# Mutating a minibinder against a DUF4279 domain-containing protein

The starting design was a 67-residue minibinder set against a DUF4279 domain-containing protein from *Rossellomorea aquimaris*. All structures and binding effects described here were inferred by computation, not observed.

Target sequence: MNTEINVEFCIYGDELNPDEITRLLELQPSLSYRKDDFIRDNGLMKRLEGCWEINTGYAPSVDINDALSKMKEILDEKTEKILQIKRTNTFDCKMTIVIKIYNNNVPGMYFSPSTLSFIVNDLEAEMDICTYVM

Starting binder sequence: MSKLKFIPENFKITVNGKDVDVESTESSDSVEYTIPGTDIKITSDKNGNRQKLTFDADDELKIVPKQ

Co-folded model of the target and the binder:
Amino acid sequence: MNTEINVEFCIYGDELNPDEITRLLELQPSLSYRKDDFIRDNGLMKRLEGCWEINTGYAPSVDINDALSKMKEILDEKTEKILQIKRTNTFDCKMTIVIKIYNNNVPGMYFSPSTLSFIVNDLEAEMDICTYVM
Amino acid sequence: MSKLKFIPENFKITVNGKDVDVESTESSDSVEYTIPGTDIKITSDKNGNRQKLTFDADDELKIVPKQ
Repeated sequence: MNTEINVEFCIYGDELNPDEITRLLELQPSLSYRKDDFIRDNGLMKRLEGCWEINTGYAPSVDINDALSKMKEILDEKTEKILQIKRTNTFDCKMTIVIKIYNNNVPGMYFSPSTLSFIVNDLEAEMDICTYVM
Repeated sequence: MSKLKFIPENFKITVNGKDVDVESTESSDSVEYTIPGTDIKITSDKNGNRQKLTFDADDELKIVPKQ
């Protein structure tokens, strides 16, 4: 097994309507739900807020920029509309780099100023890094 | 399951091509790592699984595992 990286971009908030975000951005999400949707069909747990997420999926990589470049291509022409949605509705945006570490192959991470500016300035998103040792 | 902590002791950090010192401050639920002379912060949960990165968009940041 090789170390895998998935990059997720999420818009979230209490009154988030995923179908409306899909329509406005003309992008199908990888995952979406509303506040209070049940987690699984067992009816025991509910989502605490709405979410619209697009992600790259897990792929073998030790360079986070492989997945970040894919995400940038997906979102590049949508940034102004995303900011409009975020500000009009008081939603939050987050970019998460998720790393599944196999055989102790921990990736190095390089963040160029253009990559950081895309996340912080163009998307006004927080950035998280999540690691899982498999 | 073994956990690999994403912490500065395990990583070499450079800012704009120069090696930097890292300072840490522990709180009740997190550890904050700062780089003097920059606005860069890494806030890690106590499990070491999730890190929030706060940064100045004008800087080049490189974080690599030691050796």

The binder paired backbones with the target along two stretches. Binder N49, Q51 and L53 hydrogen-bonded to target T131, I129 and M127, while binder L61 and I63 bonded to target F111 and M109. In the connecting loop, binder F55 and A57 rested on a target helix. Binder R50 and K52 formed salt bridges with target D128 and E126, and binder L4, F11 and P65 gathered around target V106.

Each candidate carried mutations made to the running best, initially this design.

## L53R, K62Q and I63L

Carrying L53R, K62Q and I63L, the binder formed a weaker predicted interaction than the running best. Binder L53 had packed against target F111 and M127, K62 had lain on target Y110, and I63 had paired with target M109. No reliable pose emerged. A charged arginine seemed ill suited to the nonpolar site at 53, though any of the mutations could have contributed.

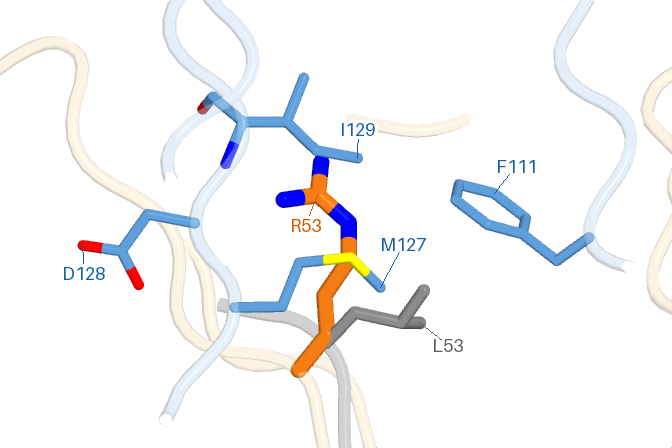
L53R overlaid on the earlier pose near target F111, M127 and I129, with the old side chain gray, the new one orange and target residues blue. Dashes in these pictures mark polar contacts in a single prediction; only those that persist from model to model count as bonds in the text.

## K3A and E60Q

With K3A and E60Q in place, the binder was predicted to underperform the running best. Binder K3 had only grazed target V133, whereas E60 had hydrogen-bonded to target Y110 and packed against it and P113. Glutamine, being uncharged, might accept that bond less well, but the pose was uncertain and neither mutation was tested alone.

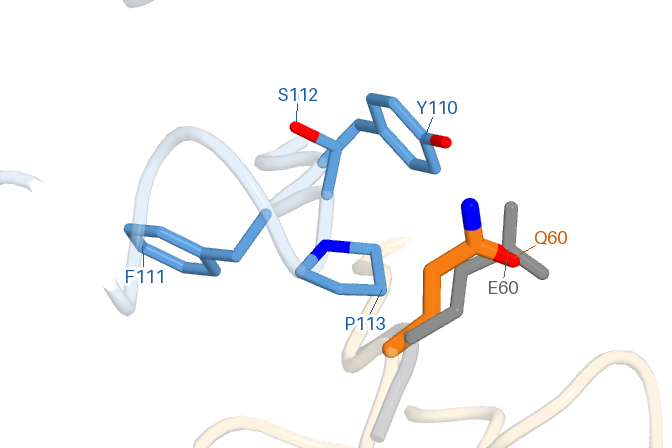
E60Q overlaid on the earlier pose near target Y110 and P113.

## F55P and A57S

Were the binder to take on F55P and A57S, the predicted result would be a large improvement in binding. Proline kept phenylalanine's contacts with target L116, V120 and M127, and its ring may have stiffened the loop. Serine retained alanine's contact with target S117, added packing on L116 and hydrogen-bonded to N121. The credit belonged to the pair, and this candidate became the running best.

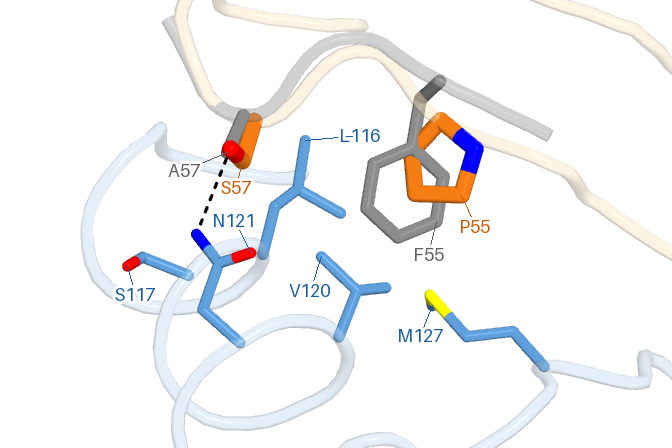
F55P and A57S beside target L116, S117, V120, N121 and M127.

## N49F

The computed annotation for N49F was strongly affinity-reducing. Binder N49, in a loop just ahead of the paired strand, had shared a backbone hydrogen bond with target T131. The candidate could not be placed with confidence. Phenylalanine has the same backbone groups, so its bulk or conformational preferences may have disturbed the pairing.

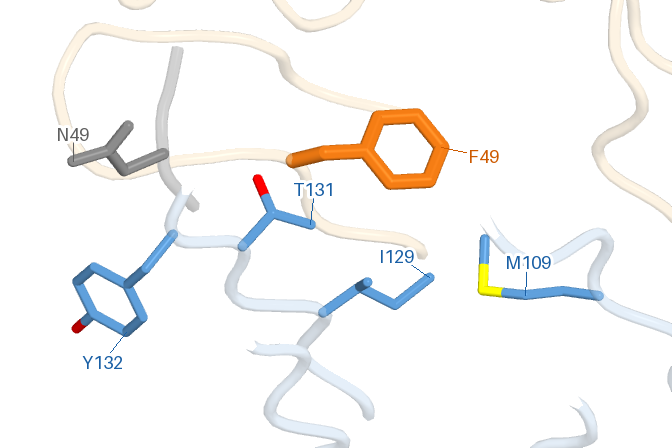
N49F overlaid on the earlier pose near target I129, T131 and Y132.

## Q51Y and P65Q

Following Q51Y and P65Q, predicted affinity decreased sharply relative to the running best. Binder Q51 had paired with target I129, and P65 had packed on target V106 and P107. No dependable pose was found. Tyrosine might have crowded the strand, or flexible, polar glutamine might have fitted the nonpolar target loop poorly.

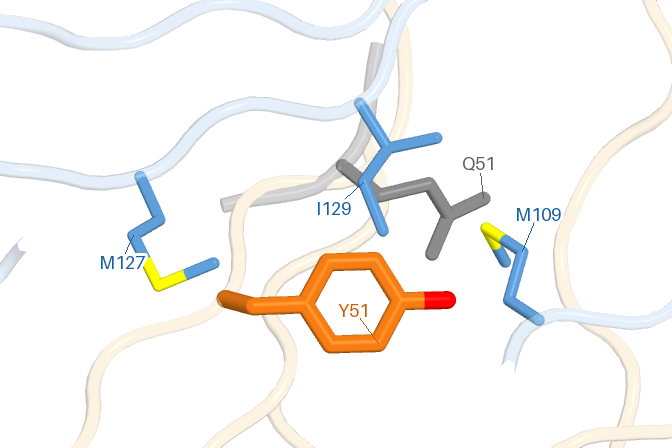
Q51Y overlaid on the earlier pose near target M109, M127 and I129.

## L4Q and K52G

Applied to this binder, L4Q and K52G were predicted to be highly detrimental. Binder L4 had packed on target V106, and K52 had formed a salt bridge with target E126. The new arrangement was unresolved, but glutamine offers a poorer nonpolar surface, while glycine removes the charge and tends to destabilize strands.

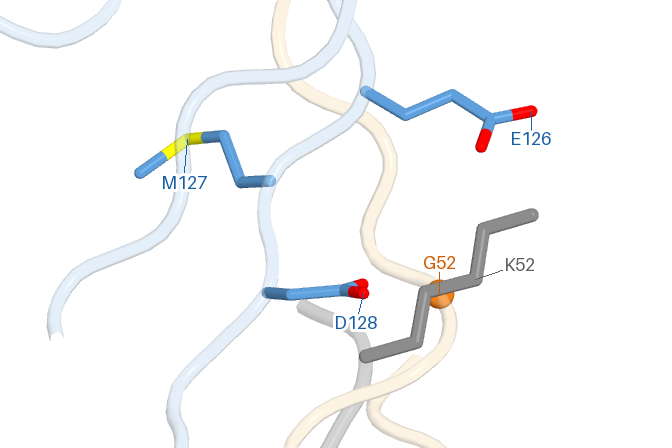
K52G overlaid on the earlier pose near target E126, M127 and D128.

## K52R and E60R

Carrying K52R and E60R, the binder formed a much weaker modelled interaction than the running best, with no trustworthy pose. Arginine at 52 preserved the positive charge that had faced target E126. At 60 it reversed the charge of the group bonded to target Y110, making E60R the likelier, though unproven, cause.

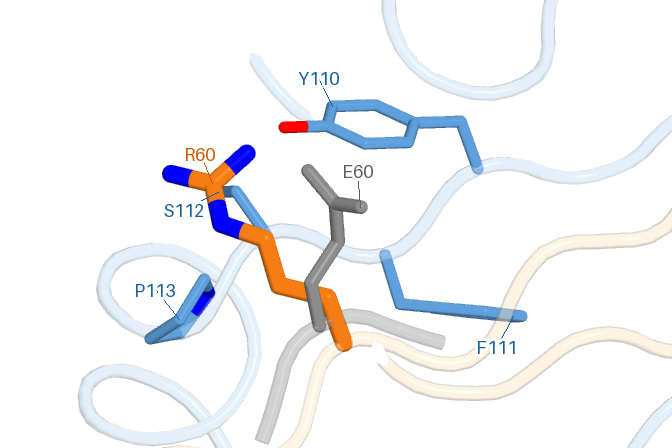
E60R overlaid on the earlier pose near target Y110 and P113.

## D59Y

With D59Y in place, the binder was predicted to outperform the running best. Both aspartate and tyrosine merely brushed target F111, P113 and L116 from the binder's loop. Elsewhere, binder L4 gained packing on target I101, binder N49 gained a hydrogen bond to the target T131 backbone, and binder K52 stopped packing on target E126. The benefit therefore appeared indirect. D59Y was carried forward.

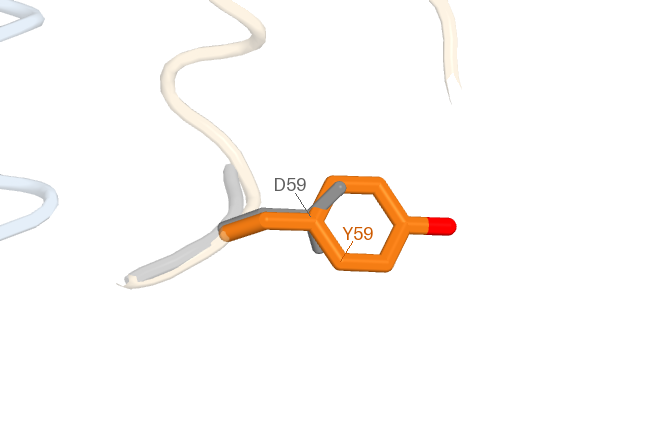
D59Y, with no target residue close enough to be drawn.

## I7L and F11L

Were the binder to take on I7L and F11L, the expected result would be a loss of binding. Neither residue at 7 touched the target consistently, and leucine at 11 gave up phenylalanine's contact with target V106. Binder V64 gained packing on target G108, but binder L4 lost a backbone hydrogen bond to target T131 and binder P65 left target P107, suggesting that this edge had shifted.

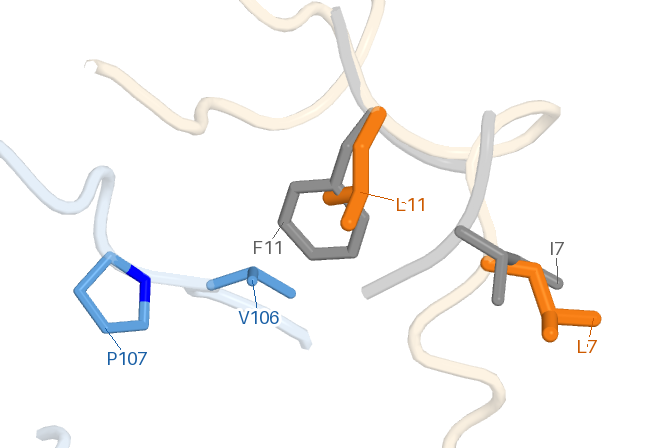
I7L and F11L, shown with target V106 and P107.

## D45N, N47D and D56S

The computed annotation for D45N, N47D and D56S together was affinity-enhancing. Binder positions 45 and 47 made no lasting target contact, and 56 only skimmed target L116, before and after. Binder L4 traded its contacts with target I101 and T131 for packing on V133, and binder F6 left target M109. These contacts did not explain the gain. All three mutations entered the running best.

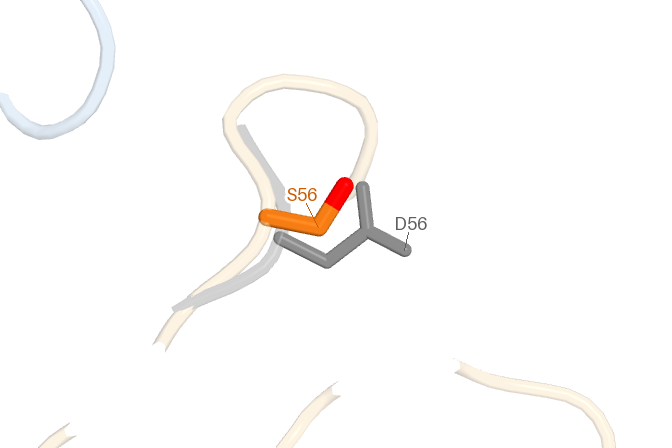
D56S, with no target residue near enough to appear.

## E60L

Following E60L, predicted affinity fell steeply against the running best. Binder E60 had both packed on and hydrogen-bonded to target Y110. Leucine, which has no polar side-chain group, lay against target S112 and P113 instead. Because this mutation stood alone, it suggested that nonpolar packing nearby could not replace glutamate's hold on the tyrosine.

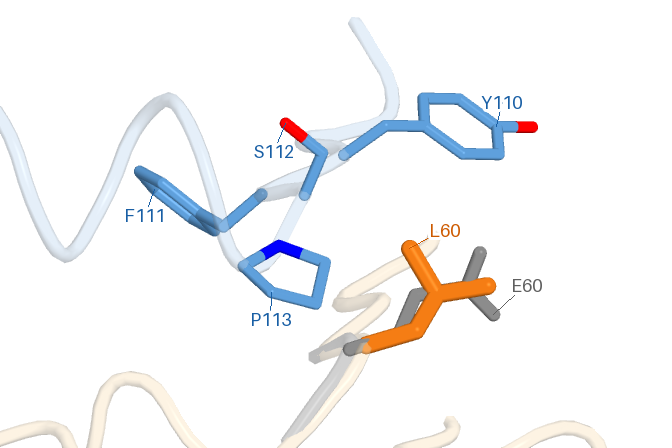
E60L beside target Y110, S112 and P113.

## F11I

Applied to this binder, F11I was predicted to be roughly neutral. Isoleucine lost phenylalanine's contact with target V106, while binder V64 gained one with target G108. The contact from 11 thus seemed dispensable here, and losing it probably did not by itself explain the result of I7L with F11L. The running best kept F11.

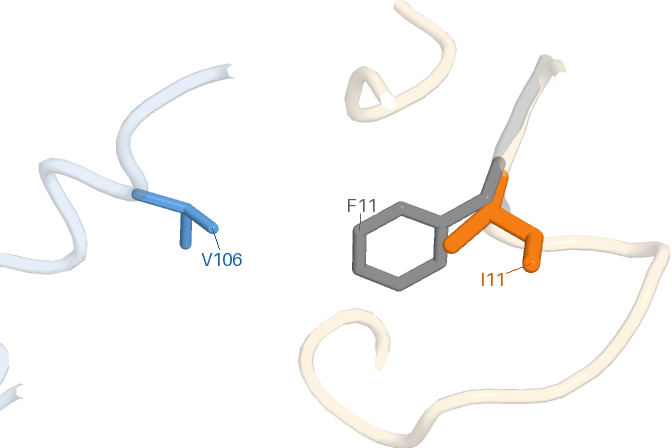
F11I, shown with target V106.

## N49L, Y59H and I63Q

Carrying N49L, Y59H and I63Q, the binder formed a far weaker predicted interaction than the running best and had no well-defined pose. Binder N49 had paired with target T131, Y59 had been peripheral, and I63 had both paired with and packed on target M109. Glutamine there may have weakened nonpolar packing, and leucine at 49 may have shared phenylalanine's difficulty.

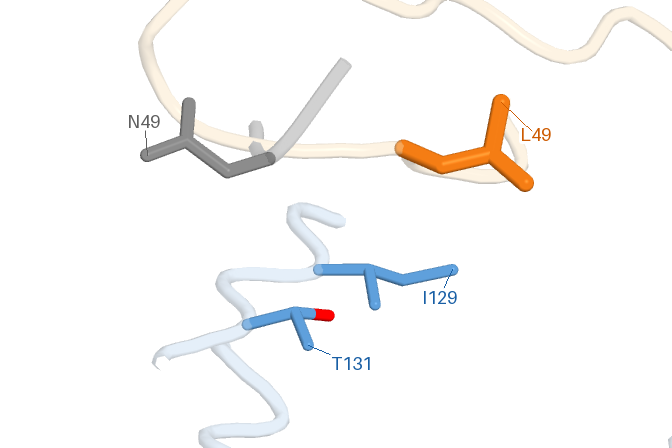
N49L overlaid on the earlier pose near target I129 and T131.

## Q51V, S57Y and Y59W

With Q51V, S57Y and Y59W in place, the binder was predicted to underperform the running best by a wide margin. Binder Q51 had paired with target I129, S57 had nestled against the target helix and bonded to N121, and Y59 had made only glancing contact. Tyrosine may have been too large for serine's place, but the uncertain pose left the cause open.

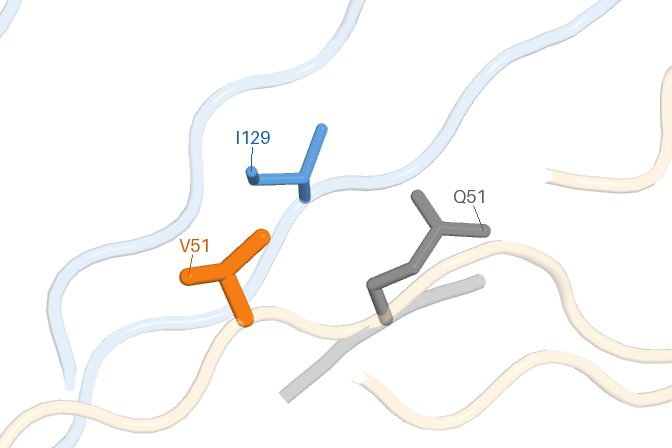
Q51V overlaid on the earlier pose near target I129.

## L53F and S57A

Were the binder to take on L53F and S57A, a large loss of binding would be expected. Phenylalanine kept the backbone bond and packing with target M127 but exchanged target F111 for I129. Alanine still packed on target L116 and S117, yet lacked the hydroxyl that had bonded to N121. Binder P55 also lost target M127, and binder L4 lost target V133. Either mutation could have been responsible.

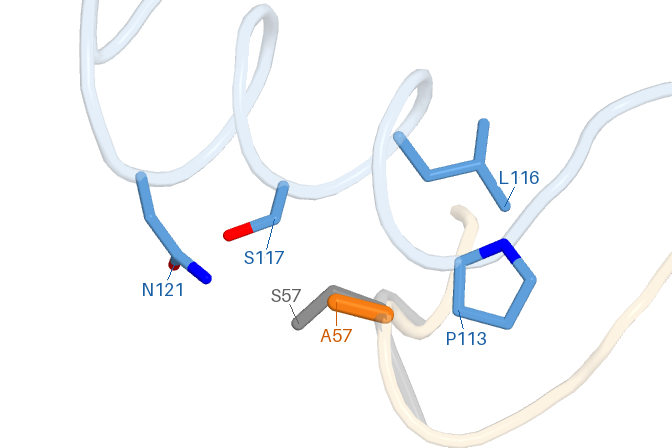
S57A beside target L116, S117 and N121.

## Q51I and L53F

The computed annotation for Q51I with L53F was strongly affinity-reducing. Isoleucine kept the backbone bond to target I129 and added packing there. Phenylalanine stayed on target M127 and reached L116 but again lost F111, while binder S57 stopped packing on target L116. Both L53F candidates thus suggested, without isolating it, that leucine fitted this site better than a ring.

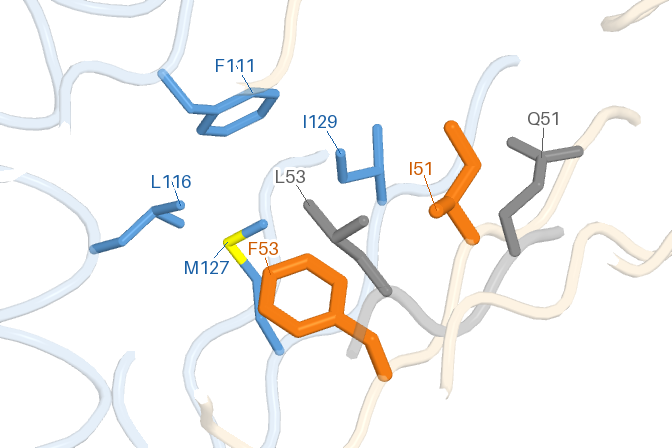
Q51I and L53F among target F111, L116, M127 and I129.

## R50V, K52V and L53Y

Following R50V, K52V and L53Y, modelled affinity dropped far below that of the running best, and the binder adopted a different pose. Binder R50 had bridged to target D128 and packed on C130, while K52 had lightly touched target E126 through D128. The valines instead paired with the other target strand, V50 with F111 and V52 with M109. Y53 kept none of leucine's contacts. Replacing charges with nonpolar side chains may have encouraged the rearrangement.

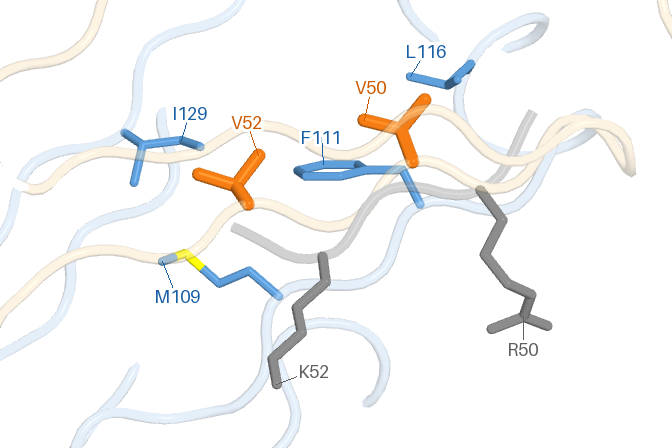
R50V and K52V near target M109, F111, L116 and I129, with the old binder overlaid on the new pose.

## R50M and E60L

Applied to this binder, R50M and E60L were predicted to be severely detrimental, and no credible pose resulted. Methionine could not form arginine's salt bridge with target D128, nor leucine the hydrogen bond to target Y110. Since E60L alone had already caused a large predicted loss, the cost of R50M remained unknown.

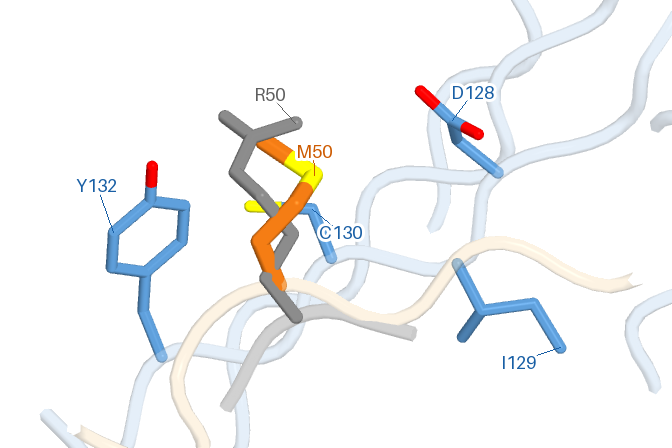
R50M beside target D128, C130 and Y132.

## The final design

The best design overall carried D45N, N47D, F55P, D56S, A57S and D59Y. It had a confidently modelled interface and was predicted to bind far better than the start.

Final binder sequence: MSKLKFIPENFKITVNGKDVDVESTESSDSVEYTIPGTDIKITSNKDGNRQKLTPSSDYELKIVPKQ

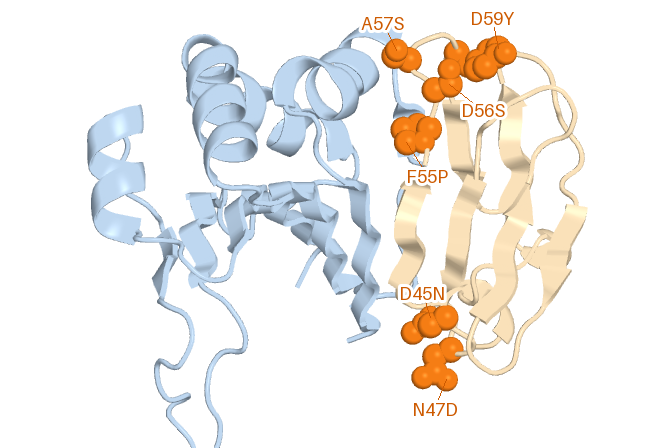
The final complex, with the target pale blue, the binder pale orange and side chains that differ from the start as orange spheres.

## What the target wants from a binder

The predictions favored backbone pairing with both target strands: binder N49, Q51 and L53 with target T131, I129 and M127, and binder L61 and I63 with target F111 and M109. Nonpolar side chains accompanied this pairing, with leucines at 53 and 61 against target F111 and isoleucine at 63 against target M109. Binder L4 and P65 covered target V106, while position 11 tolerated isoleucine.

Against the target helix, the favored combination was compact: proline at 55 on target L116 and V120, and serine at 57 bonded to target N121. Glutamate at 60 was the best-supported polar choice, holding target Y110. Arginine at 50 complemented target D128, although its contribution was never isolated. Tyrosine at 59 helped despite making little direct contact.

The predictions argued most directly against phenylalanine at 49 and leucine at 60. Evidence from combined mutations also cautioned against charged or aromatic residues at 53, bulk at 57, and stripping the charges from 50 and 52.